# Reading mutations in an antibody Fv against a Snodgrassella protein

The target is a DUF2158 domain-containing protein from Snodgrassella, possibly just one domain of it. Its site combines a helical stretch bearing aromatic side chains with nearby strands and loops, where hydrophobic and acidic residues mix.

Target sequence: MNYPNGDEIRAGDILGLEGGMTGLVLCSFDSKDYLPEFDYEFWIDTCKTGIMVDTDVAGLIHYSEPNSNFKLLKRKSKNSLNTSVF

Starting Fv: VH: QVQLVQSGAEVKETGESLNISCKVSGNSFTDYIISWVRQMPGNGLEWMGRINLDDSATNYRPSFQGHVTISADKSTSTAYLQWRSLKASDTAMYYCARLVMDETEFGFIPIGLDIWGQGTMVTVSS VL: EIVMTQSPLTLPVTPGAPASISCRSSQSVGLSNGSAILDWYLQKPGQSPQLLIYLLSNRFSGVPDRFSGSGSGTDFTLKISRVEAEDVGVYYCMQLFKGLDFGQGTRLEIK

Structure prediction before any mutation:
Amino acid sequence: MNYPNGDEIRAGDILGLEGGMTGLVLCSFDSKDYLPEFDYEFWIDTCKTGIMVDTDVAGLIHYSEPNSNFKLLKRKSKNSLNTSVF
Amino acid sequence: QVQLVQSGAEVKETGESLNISCKVSGNSFTDYIISWVRQMPGNGLEWMGRINLDDSATNYRPSFQGHVTISADKSTSTAYLQWRSLKASDTAMYYCARLVMDETEFGFIPIGLDIWGQGTMVTVSS
Amino acid sequence: EIVMTQSPLTLPVTPGAPASISCRSSQSVGLSNGSAILDWYLQKPGQSPQLLIYLLSNRFSGVPDRFSGSGSGTDFTLKISRVEAEDVGVYYCMQLFKGLDFGQGTRLEIK
């Protein structure tokens, strides 16, 4: 799954959404790219494709289709997960 | 409207094989996620694993992996729970239940187990 | 795998009185919006479990408004404002974010 500009959405991205909502990308099912604490094996068979996002307004959302409102606000390095996020 | 209909009660001996079923009734869709849940006598509910009826993709709780087999027949919309060699500790009520996602204006939100089968009692004597 | 711990394990209640059931998770299952994918189920005597509350606080279809759910992070509560005879059974919490884990159950009894 990609941003409107064609760039790939990655786990750890801070996503801009419609209405000023933001979210942390926990998982991209399409690329098997997920944060260490995300239970990919549990969710893959339910979701199949797309991304799982922990949003600040609507909570946990599975996006199965690309959205023209997706905007990359910040990209976290996977190495920064060694800080206190657990 | 949609119902999960399980196979009947089983009385078995240690070492025998068993296959119990959960059929989705009143449904035209094949992409259901069916979980199996164990309830040992006098005890609570334990999630065992689940299957996607559309592609037979499975996920197991680690403690059940290798001890049971979850499978499906897409053409009959039926999920199965199977033992190759029953143990006395397999005596329990077994439920199937559907995992549901809710479509919202933002996307799909996980809900939970909205429809449950009637249960299949399995009694294993030594 | 998350351990869900309910208290009390047995809850005798006078008809018409309120009841409160606690559920605690071994690690946070909270979402950024302050909610959780935390459900409550009722298993009446001799019956299959049935969904009561989903997404922390939403009543499932047909569930009376005397049932309410609340909590955050690791601590969750189911409340029944006025217990009726039909409410007898075993109540289970369940988290559905970091896998699928049930609490051990709380048996509600009329005394």
């Amino acid at each position: 799954m990609n941003y409107p500009n064609g760039d790939e959405i990655r786990a750890g991205d801070i996503l801009g959404l419609e209405g000023g909502m933001t979210g942390l990308v926990l998982c991209s099912f399409d690329s098997k790219d997920y944060l260490p604490e995300f239970d990919y094996e549990f969710w893959i068979d339910t979701c199949k494709t797309g991304i799982m996002v922990d949003t600040d307004v609507a909570g946990l959302i599975h996006y199965s289709e690309p959205n023209s409102n997706f905007k990359l606000l910040k990209r976290k390095s996977k190495n920064s997960l060694n800080t206190s996020v657990f | 409207q949609v119902q999960l209909v399980q196979s009947g009660a089983e009385v078995k001996e240690t070492g025998e094989s068993l296959n119990i079923s959960c059929k989705v009734s009143g449904n035209s869709f094949t992409d259901y996620i069916i979980s199996w849940v164990r309830q040992m006598p006098g005890n609570g509910l334990e999630w065992m694993g689940r299957i996607n009826l559309d592609d037979s993709a499975t996920n197991y709780r680690p403690s059940f992996q290798g001890h049971v087999t979850i499978s499906a027949d897409k053409s009959t919309s039926t999920a199965y729970l199977q033992w190759r060699s029953l143990k006395a500790s397999d005596t329990a009520m077994y439920y199937c239940a559907r995992l549901v996602m809710d479509e919202t204006e933002f996307g799909f939100i996980p809900i939970g187990l909205d429809i449950w089968g009637q249960g299949t009692m399995v009694t294993v004597s030594s | 795998e998350i351990v869900m711990t309910q208290s009390p394990l047995t809850l005798p209640v006078t008809p018409g009185a309120p009841a409160s059931i606690s559920c605690r998770s071994s690690q946070s299952v909270g979402l950024s919006n302050g909610s959780a994918i935390l459900d409550w189920y009722l298993q009446k005597p001799g019956q299959s479990p049935q969904l009561l509350i989903y997404l922390l606080s939403n009543r499932f279809s047909g569930v009376p408004d005397r049932f309410s759910g609340s909590g955050s992070g690791t601590d969750f509560t189911l409340k029944i404002s006025r217990v009726e005879a039909e409410d007898v059974g075993v109540y289970y919490c369940m988290q559905l974010f970091k896998g699928l884990d049930f609490g051990q159950g709380t048996r509600l009894e009329i005394k």

Every structure and change in binding here comes from a model, with nothing measured at the bench. Numbering runs sequentially along each chain, without an antibody scheme. Binder residues are marked VH or VL. Each design is built on and compared with the reference, the best design so far, initially the starting Fv.

## 1. VH P110Q and VL L31S

VH Pro110 in CDR-H3 rests on target Trp43, and VL Leu31 in CDR-L1 on target Gly59 and Leu60. Do these mutations bring stronger predicted binding than the reference?

No, predicted binding weakens sharply, and the model cannot place the Fv reliably. Trading nonpolar side chains for polar ones may be costly here, but neither mutation can be singled out.

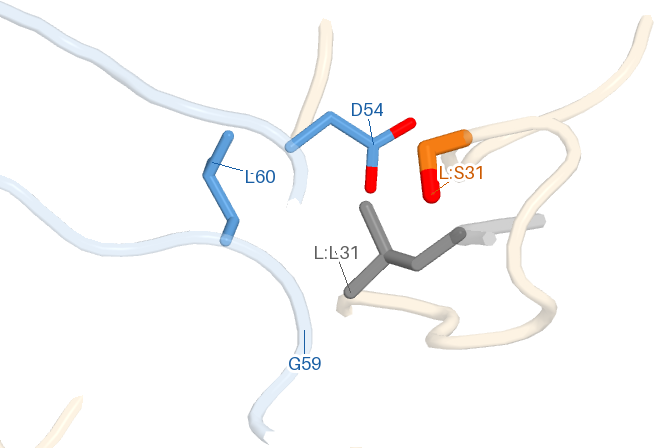
VL L31S, laid onto the reference pose near target Asp54, Gly59 and Leu60, with the old side chain gray, the new orange and the target blue. These views use one predicted model apiece and draw its polar contacts as dashes; a bond that most other predictions lack is treated as absent in the text.

## 2. VH F106Y

VH Phe106 in CDR-H3 lies against target Met21, Ala58 and Ile61. Does adding a hydroxyl weaken or strengthen the modelled grip?

Neither; it is essentially unchanged. Tyrosine touches the same residues, suggesting that the hydroxyl is simply tolerated.

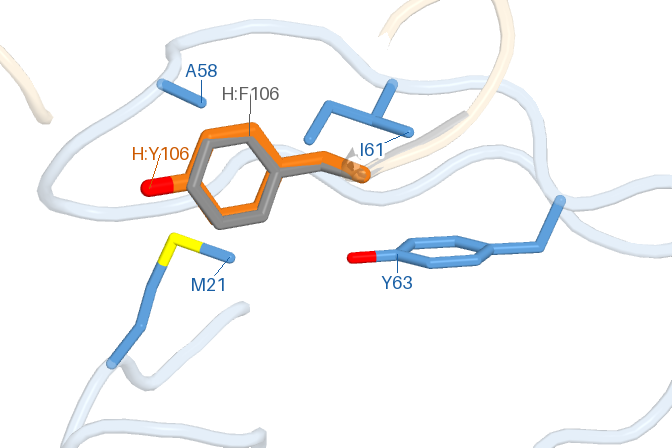
VH F106Y with target Met21, Ala58, Ile61 and Tyr63.

## 3. VH F106I

How would predicted binding shift if that same phenylalanine, on target Met21, Ala58 and Ile61, became isoleucine?

It would probably not shift. Isoleucine keeps only Ile61, while VH Asp55 gains a salt bridge to target Lys48. An aromatic ring appears dispensable.

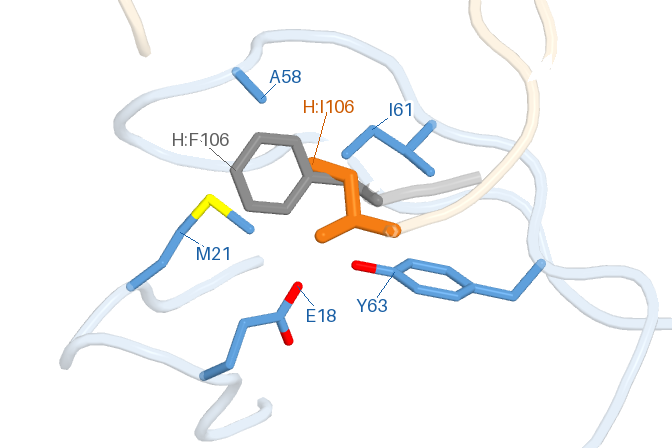
VH F106I with target Met21, Ala58 and Ile61.

## 4. VL I37P

VL Ile37 in CDR-L1 contacts target Leu60. Does proline give stronger predicted binding?

No, it matches the reference. Proline makes no lasting contact, but others appear, including VH Met101 with target Trp43. Either the isoleucine contributes little or these gains offset its loss.

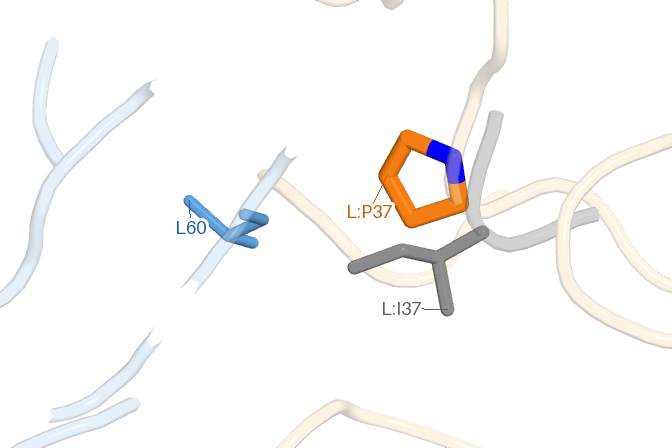
VL I37P with target Leu60.

## 5. VH I109Y

VH Ile109 in CDR-H3 only grazes target Ala58, Leu60 and Ile61. Does tyrosine loosen or tighten the modelled grip?

It loosens it greatly. Tyrosine settles against Leu60, but VH Asn52 loses its hydrogen bond to the target Asp45 backbone, and VH Asp54 its salt bridge to target Lys48. The larger ring may push the Fv out of register.

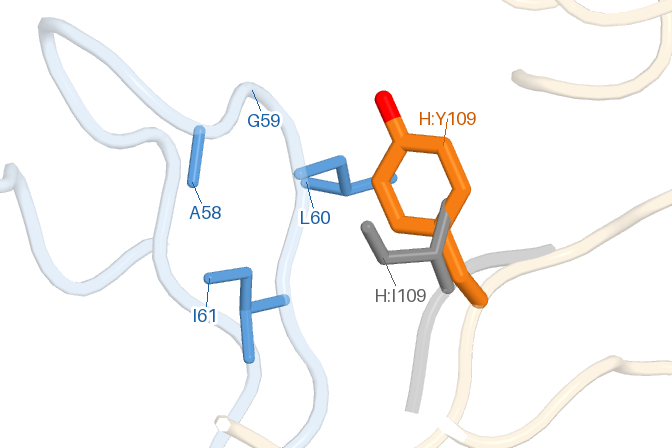
VH I109Y with target Ala58, Gly59, Leu60 and Ile61.

## 6. VH I33Y and F106G

VH Ile33 in CDR-H1 touches target Thr46, while VH Phe106 covers target Met21, Ala58 and Ile61. How would predicted binding respond to both mutations?

It would likely weaken. Tyrosine adds a hydrogen bond to the Thr46 backbone, but glycine merely brushes target Tyr63. VH Asn52, Asp54 and Met101 also lose contacts. Crowding by tyrosine or the missing phenylalanine could be responsible.

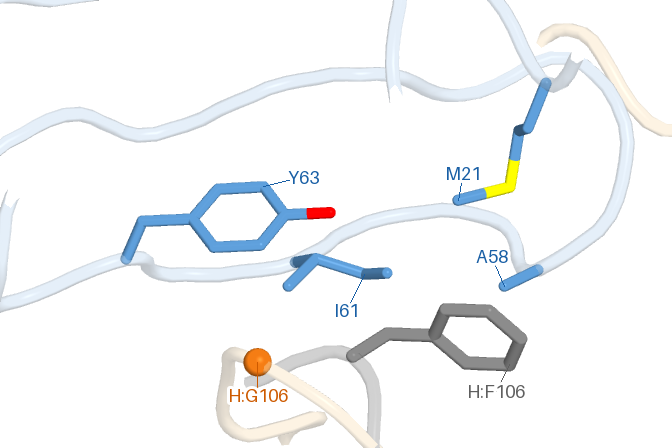
VH F106G with target Met21, Ala58, Ile61 and Tyr63.

## 7. VL S32G

VL Ser32 in CDR-L1 hydrogen-bonds to target Asp54 through both backbone and side chain. Does glycine improve predicted binding?

No, it weakens it. Only the backbone bond survives, and neighboring VL Asn33 loses its bond to the target Val57 backbone. A side chain engaging Asp54 probably helps steady this loop.

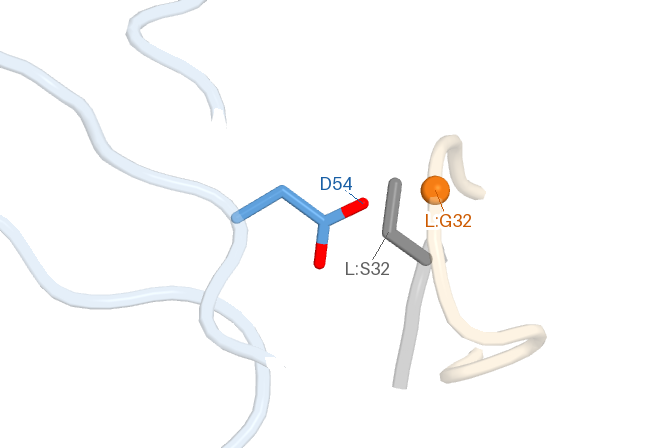
VL S32G near target Asp54, with the reference laid onto the new pose.

## 8. VL L100Y

VL Leu100 in CDR-L3 sits against target Phe42. Does tyrosine weaken or strengthen the predicted hold?

It weakens it markedly. Tyrosine still reaches Phe42, but VH Trp47 and VL Leu96 no longer do. The extra bulk seems to disrupt the pocket that both chains form around this ring.

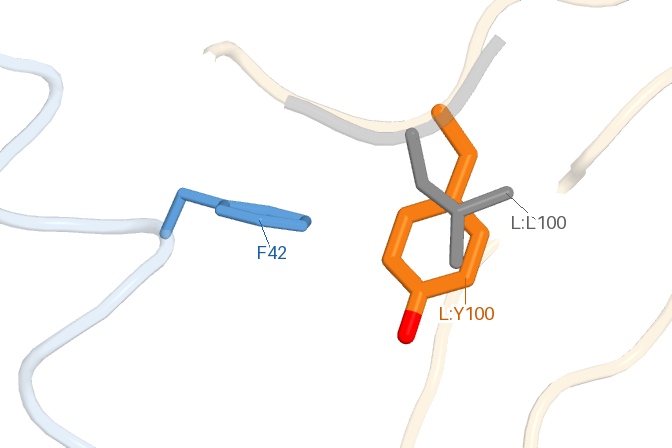
VL L100Y with target Phe42.

## 9. VH F106Y and F108Y

VH Phe106 contacts target Met21, Ala58 and Ile61, and VH Phe108, also in CDR-H3, hydrogen-bonds backbone to backbone with target His62. How would predicted binding shift with tyrosine at both?

It would probably stay level. These contacts all persist, as is reasonable when the rings remain and the hydrogen bond needs no side chain.

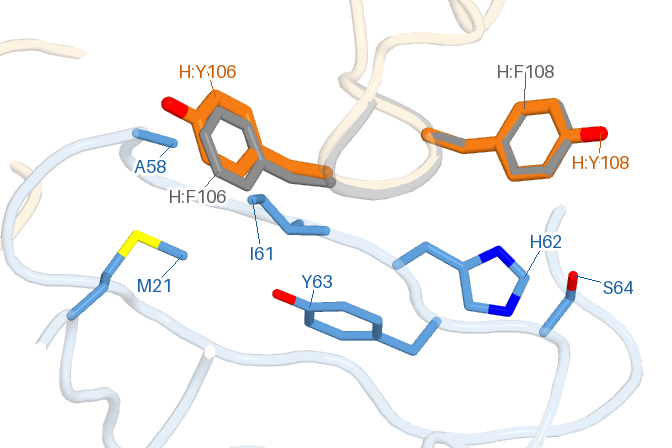
VH F106Y and F108Y with target Met21, Ala58, Ile61 and His62.

## 10. VL L31R

VL Leu31 lies on target Gly59 and Leu60. Does arginine bring stronger predicted binding?

No, it is far weaker. Arginine turns to target Asp54, forming a salt bridge and a hydrogen bond to its backbone, while VL Ser32 loses its bonds there. The new charge pair apparently cannot repay both the abandoned hydrophobic patch and the displaced serine.

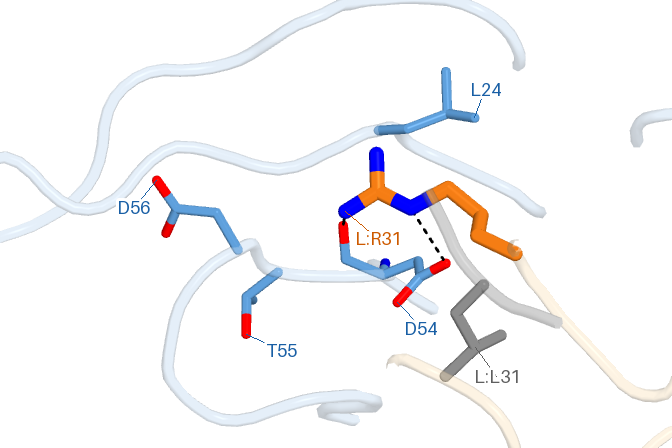
VL L31R near target Asp54, Thr55 and Asp56, with the reference laid onto the new pose.

## 11. VL S32D

VL Ser32 hydrogen-bonds to target Asp54. Does aspartate loosen or tighten the modelled grip?

It loosens it. The new residue leaves Asp54 for target Phe86, and VL Leu31 slips off target Gly59. Repulsion between the carboxylates is a likely cause.

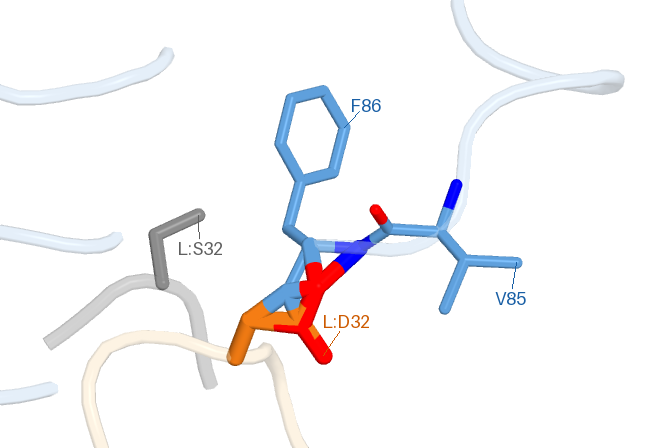
VL S32D near target Val85 and Phe86, with the reference laid onto the new pose.

## 12. VL S32K

How would predicted binding shift if that serine, bonded to target Asp54, became lysine?

It would probably not move. Lysine keeps the backbone bond and lies against Asp54, though without a salt bridge. That contact may stand in for the serine hydroxyl in a way glycine and aspartate cannot.

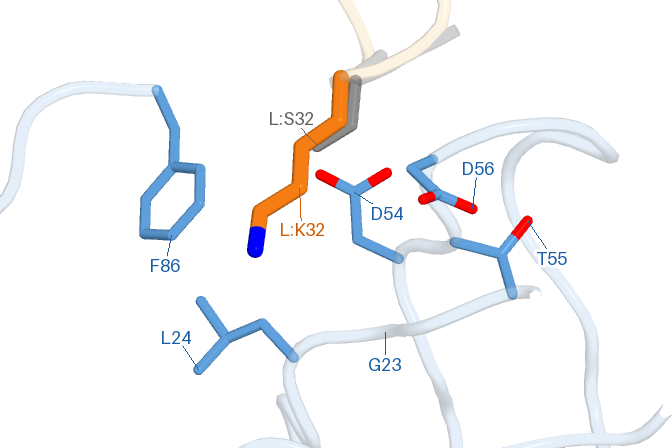
VL S32K with target Asp54, Thr55, Asp56 and Phe86.

## 13. VL G99Y

VL Gly99 in CDR-L3 makes only glancing contact with target Asp39 and Phe42. Does tyrosine strengthen predicted binding?

No, it falls steeply. Tyrosine hardly reaches Phe42, while VH Trp47 and VL Leu96 lose that residue and VL Phe97 loses target Leu26. The loop may need glycine's small size or backbone freedom.

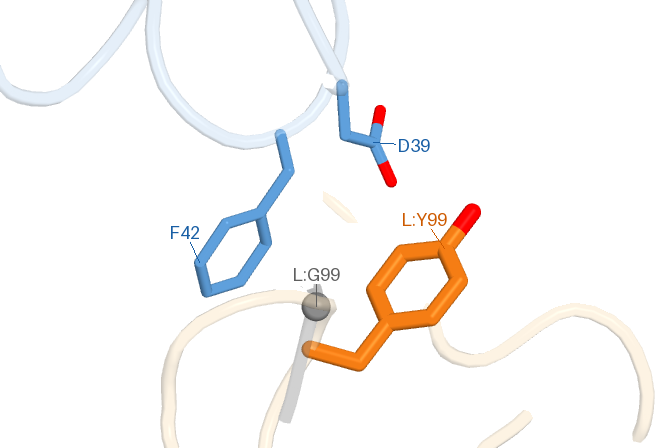
VL G99Y with target Asp39 and Phe42.

## 14. VL G99I

Does isoleucine in place of that glycine, at the edge of target Asp39 and Phe42, weaken or strengthen the modelled grip?

It weakens it, though less than tyrosine. Isoleucine does contact Phe42, but the salt bridge from VH Asp54 to target Lys48 disappears as VH Asp55 takes it up. The result again suggests little room for bulk.

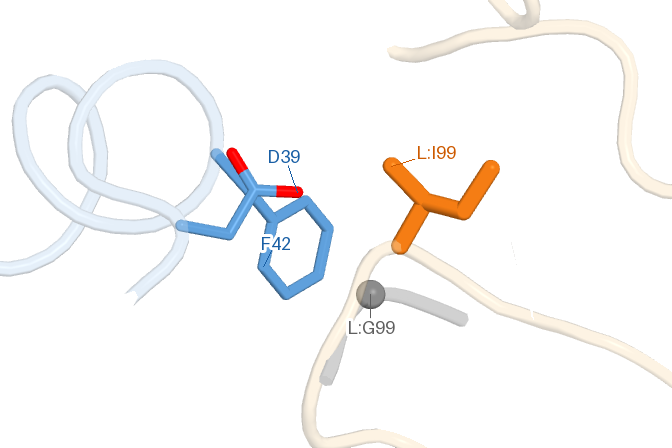
VL G99I with target Asp39 and Phe42.

## 15. VL L96F

VL Leu96 in CDR-L3 touches target Phe42 and Trp43. How would predicted binding shift with phenylalanine?

It would probably strengthen greatly, and this design becomes the reference. Phenylalanine keeps both partners, and its broad face plausibly fits their rings better. VH Met101 gains contact with Trp43 as VH Pro110 loses it, and VH Asp31 forms a salt bridge with target Lys48.

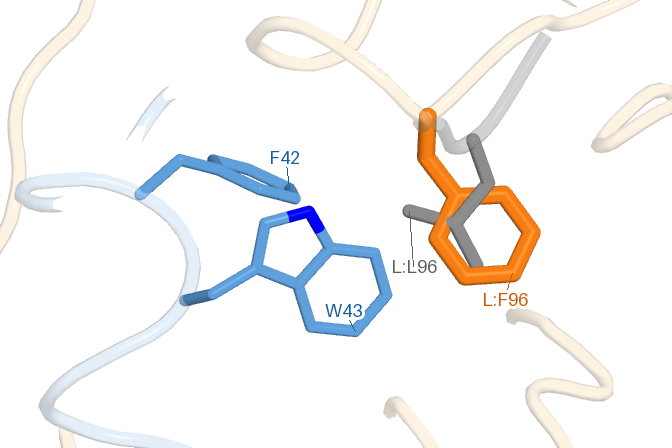
VL L96F with target Phe42 and Trp43.

## 16. VH L99F and VL F97L

With VL L96F in place, VH Leu99 in CDR-H3 scarcely touches target Thr46. VL Phe97 in CDR-L3 contacts target Leu26 and Leu60, and its backbone hydrogen-bonds to target Trp43. Do these mutations bring stronger predicted binding than the reference?

Yes, stronger binding is predicted, and both are kept. VH Phe99 reaches Trp43 and Thr46. VL Leu97 retains the backbone bond but moves to target Phe86, and VH Arg50 gains a hydrogen bond to Thr46. Fuller packing around Trp43 may explain the gain, though neither mutation is tested alone.

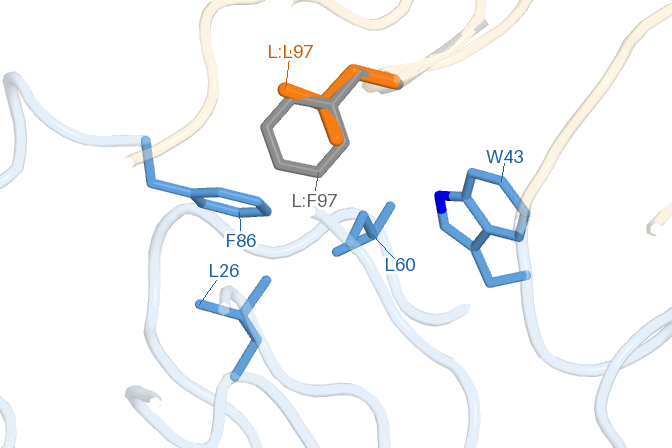
VL F97L with target Leu26, Trp43, Leu60 and Phe86.

## What the target asks of a binder

The best design carries VH L99F, VL L96F and VL F97L. It is predicted to bind far better than the starting Fv, with a confidently modelled interface.

Final Fv: VH: QVQLVQSGAEVKETGESLNISCKVSGNSFTDYIISWVRQMPGNGLEWMGRINLDDSATNYRPSFQGHVTISADKSTSTAYLQWRSLKASDTAMYYCARFVMDETEFGFIPIGLDIWGQGTMVTVSS VL: EIVMTQSPLTLPVTPGAPASISCRSSQSVGLSNGSAILDWYLQKPGQSPQLLIYLLSNRFSGVPDRFSGSGSGTDFTLKISRVEAEDVGVYYCMQFLKGLDFGQGTRLEIK

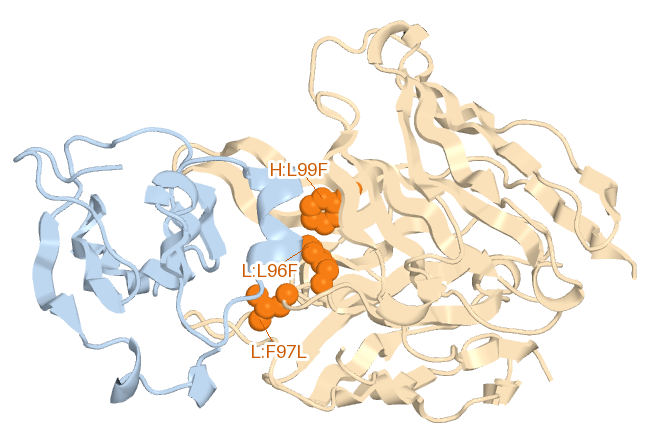
The final complex, with the target pale blue, the binder pale orange and side chains that differ from the start as orange spheres.

The predictions favor close hydrophobic packing around target Phe42, Trp43 and Thr46. Phenylalanine at VL 96 is the clearest gain, followed by phenylalanine at VH 99 together with leucine at VL 97. They also favor keeping VL Gly99 and Leu100, in a pocket completed by VH Trp47 and Arg50.

At target Gly59 and Leu60, the model prefers leucine at VL 31, with serine or lysine at VL 32 to engage target Asp54. VH 106 accepts phenylalanine, tyrosine or isoleucine. The final model also retains polar links from CDR-H2 to target Asp45 and Lys48, and the backbone bond from VH 108 to target His62.

The predictions argue against added bulk at VL 99, VL 100 and VH 109, arginine at VL 31, and glycine or aspartate at VL 32. A new contact appears to be worth little when it dislodges its neighbors.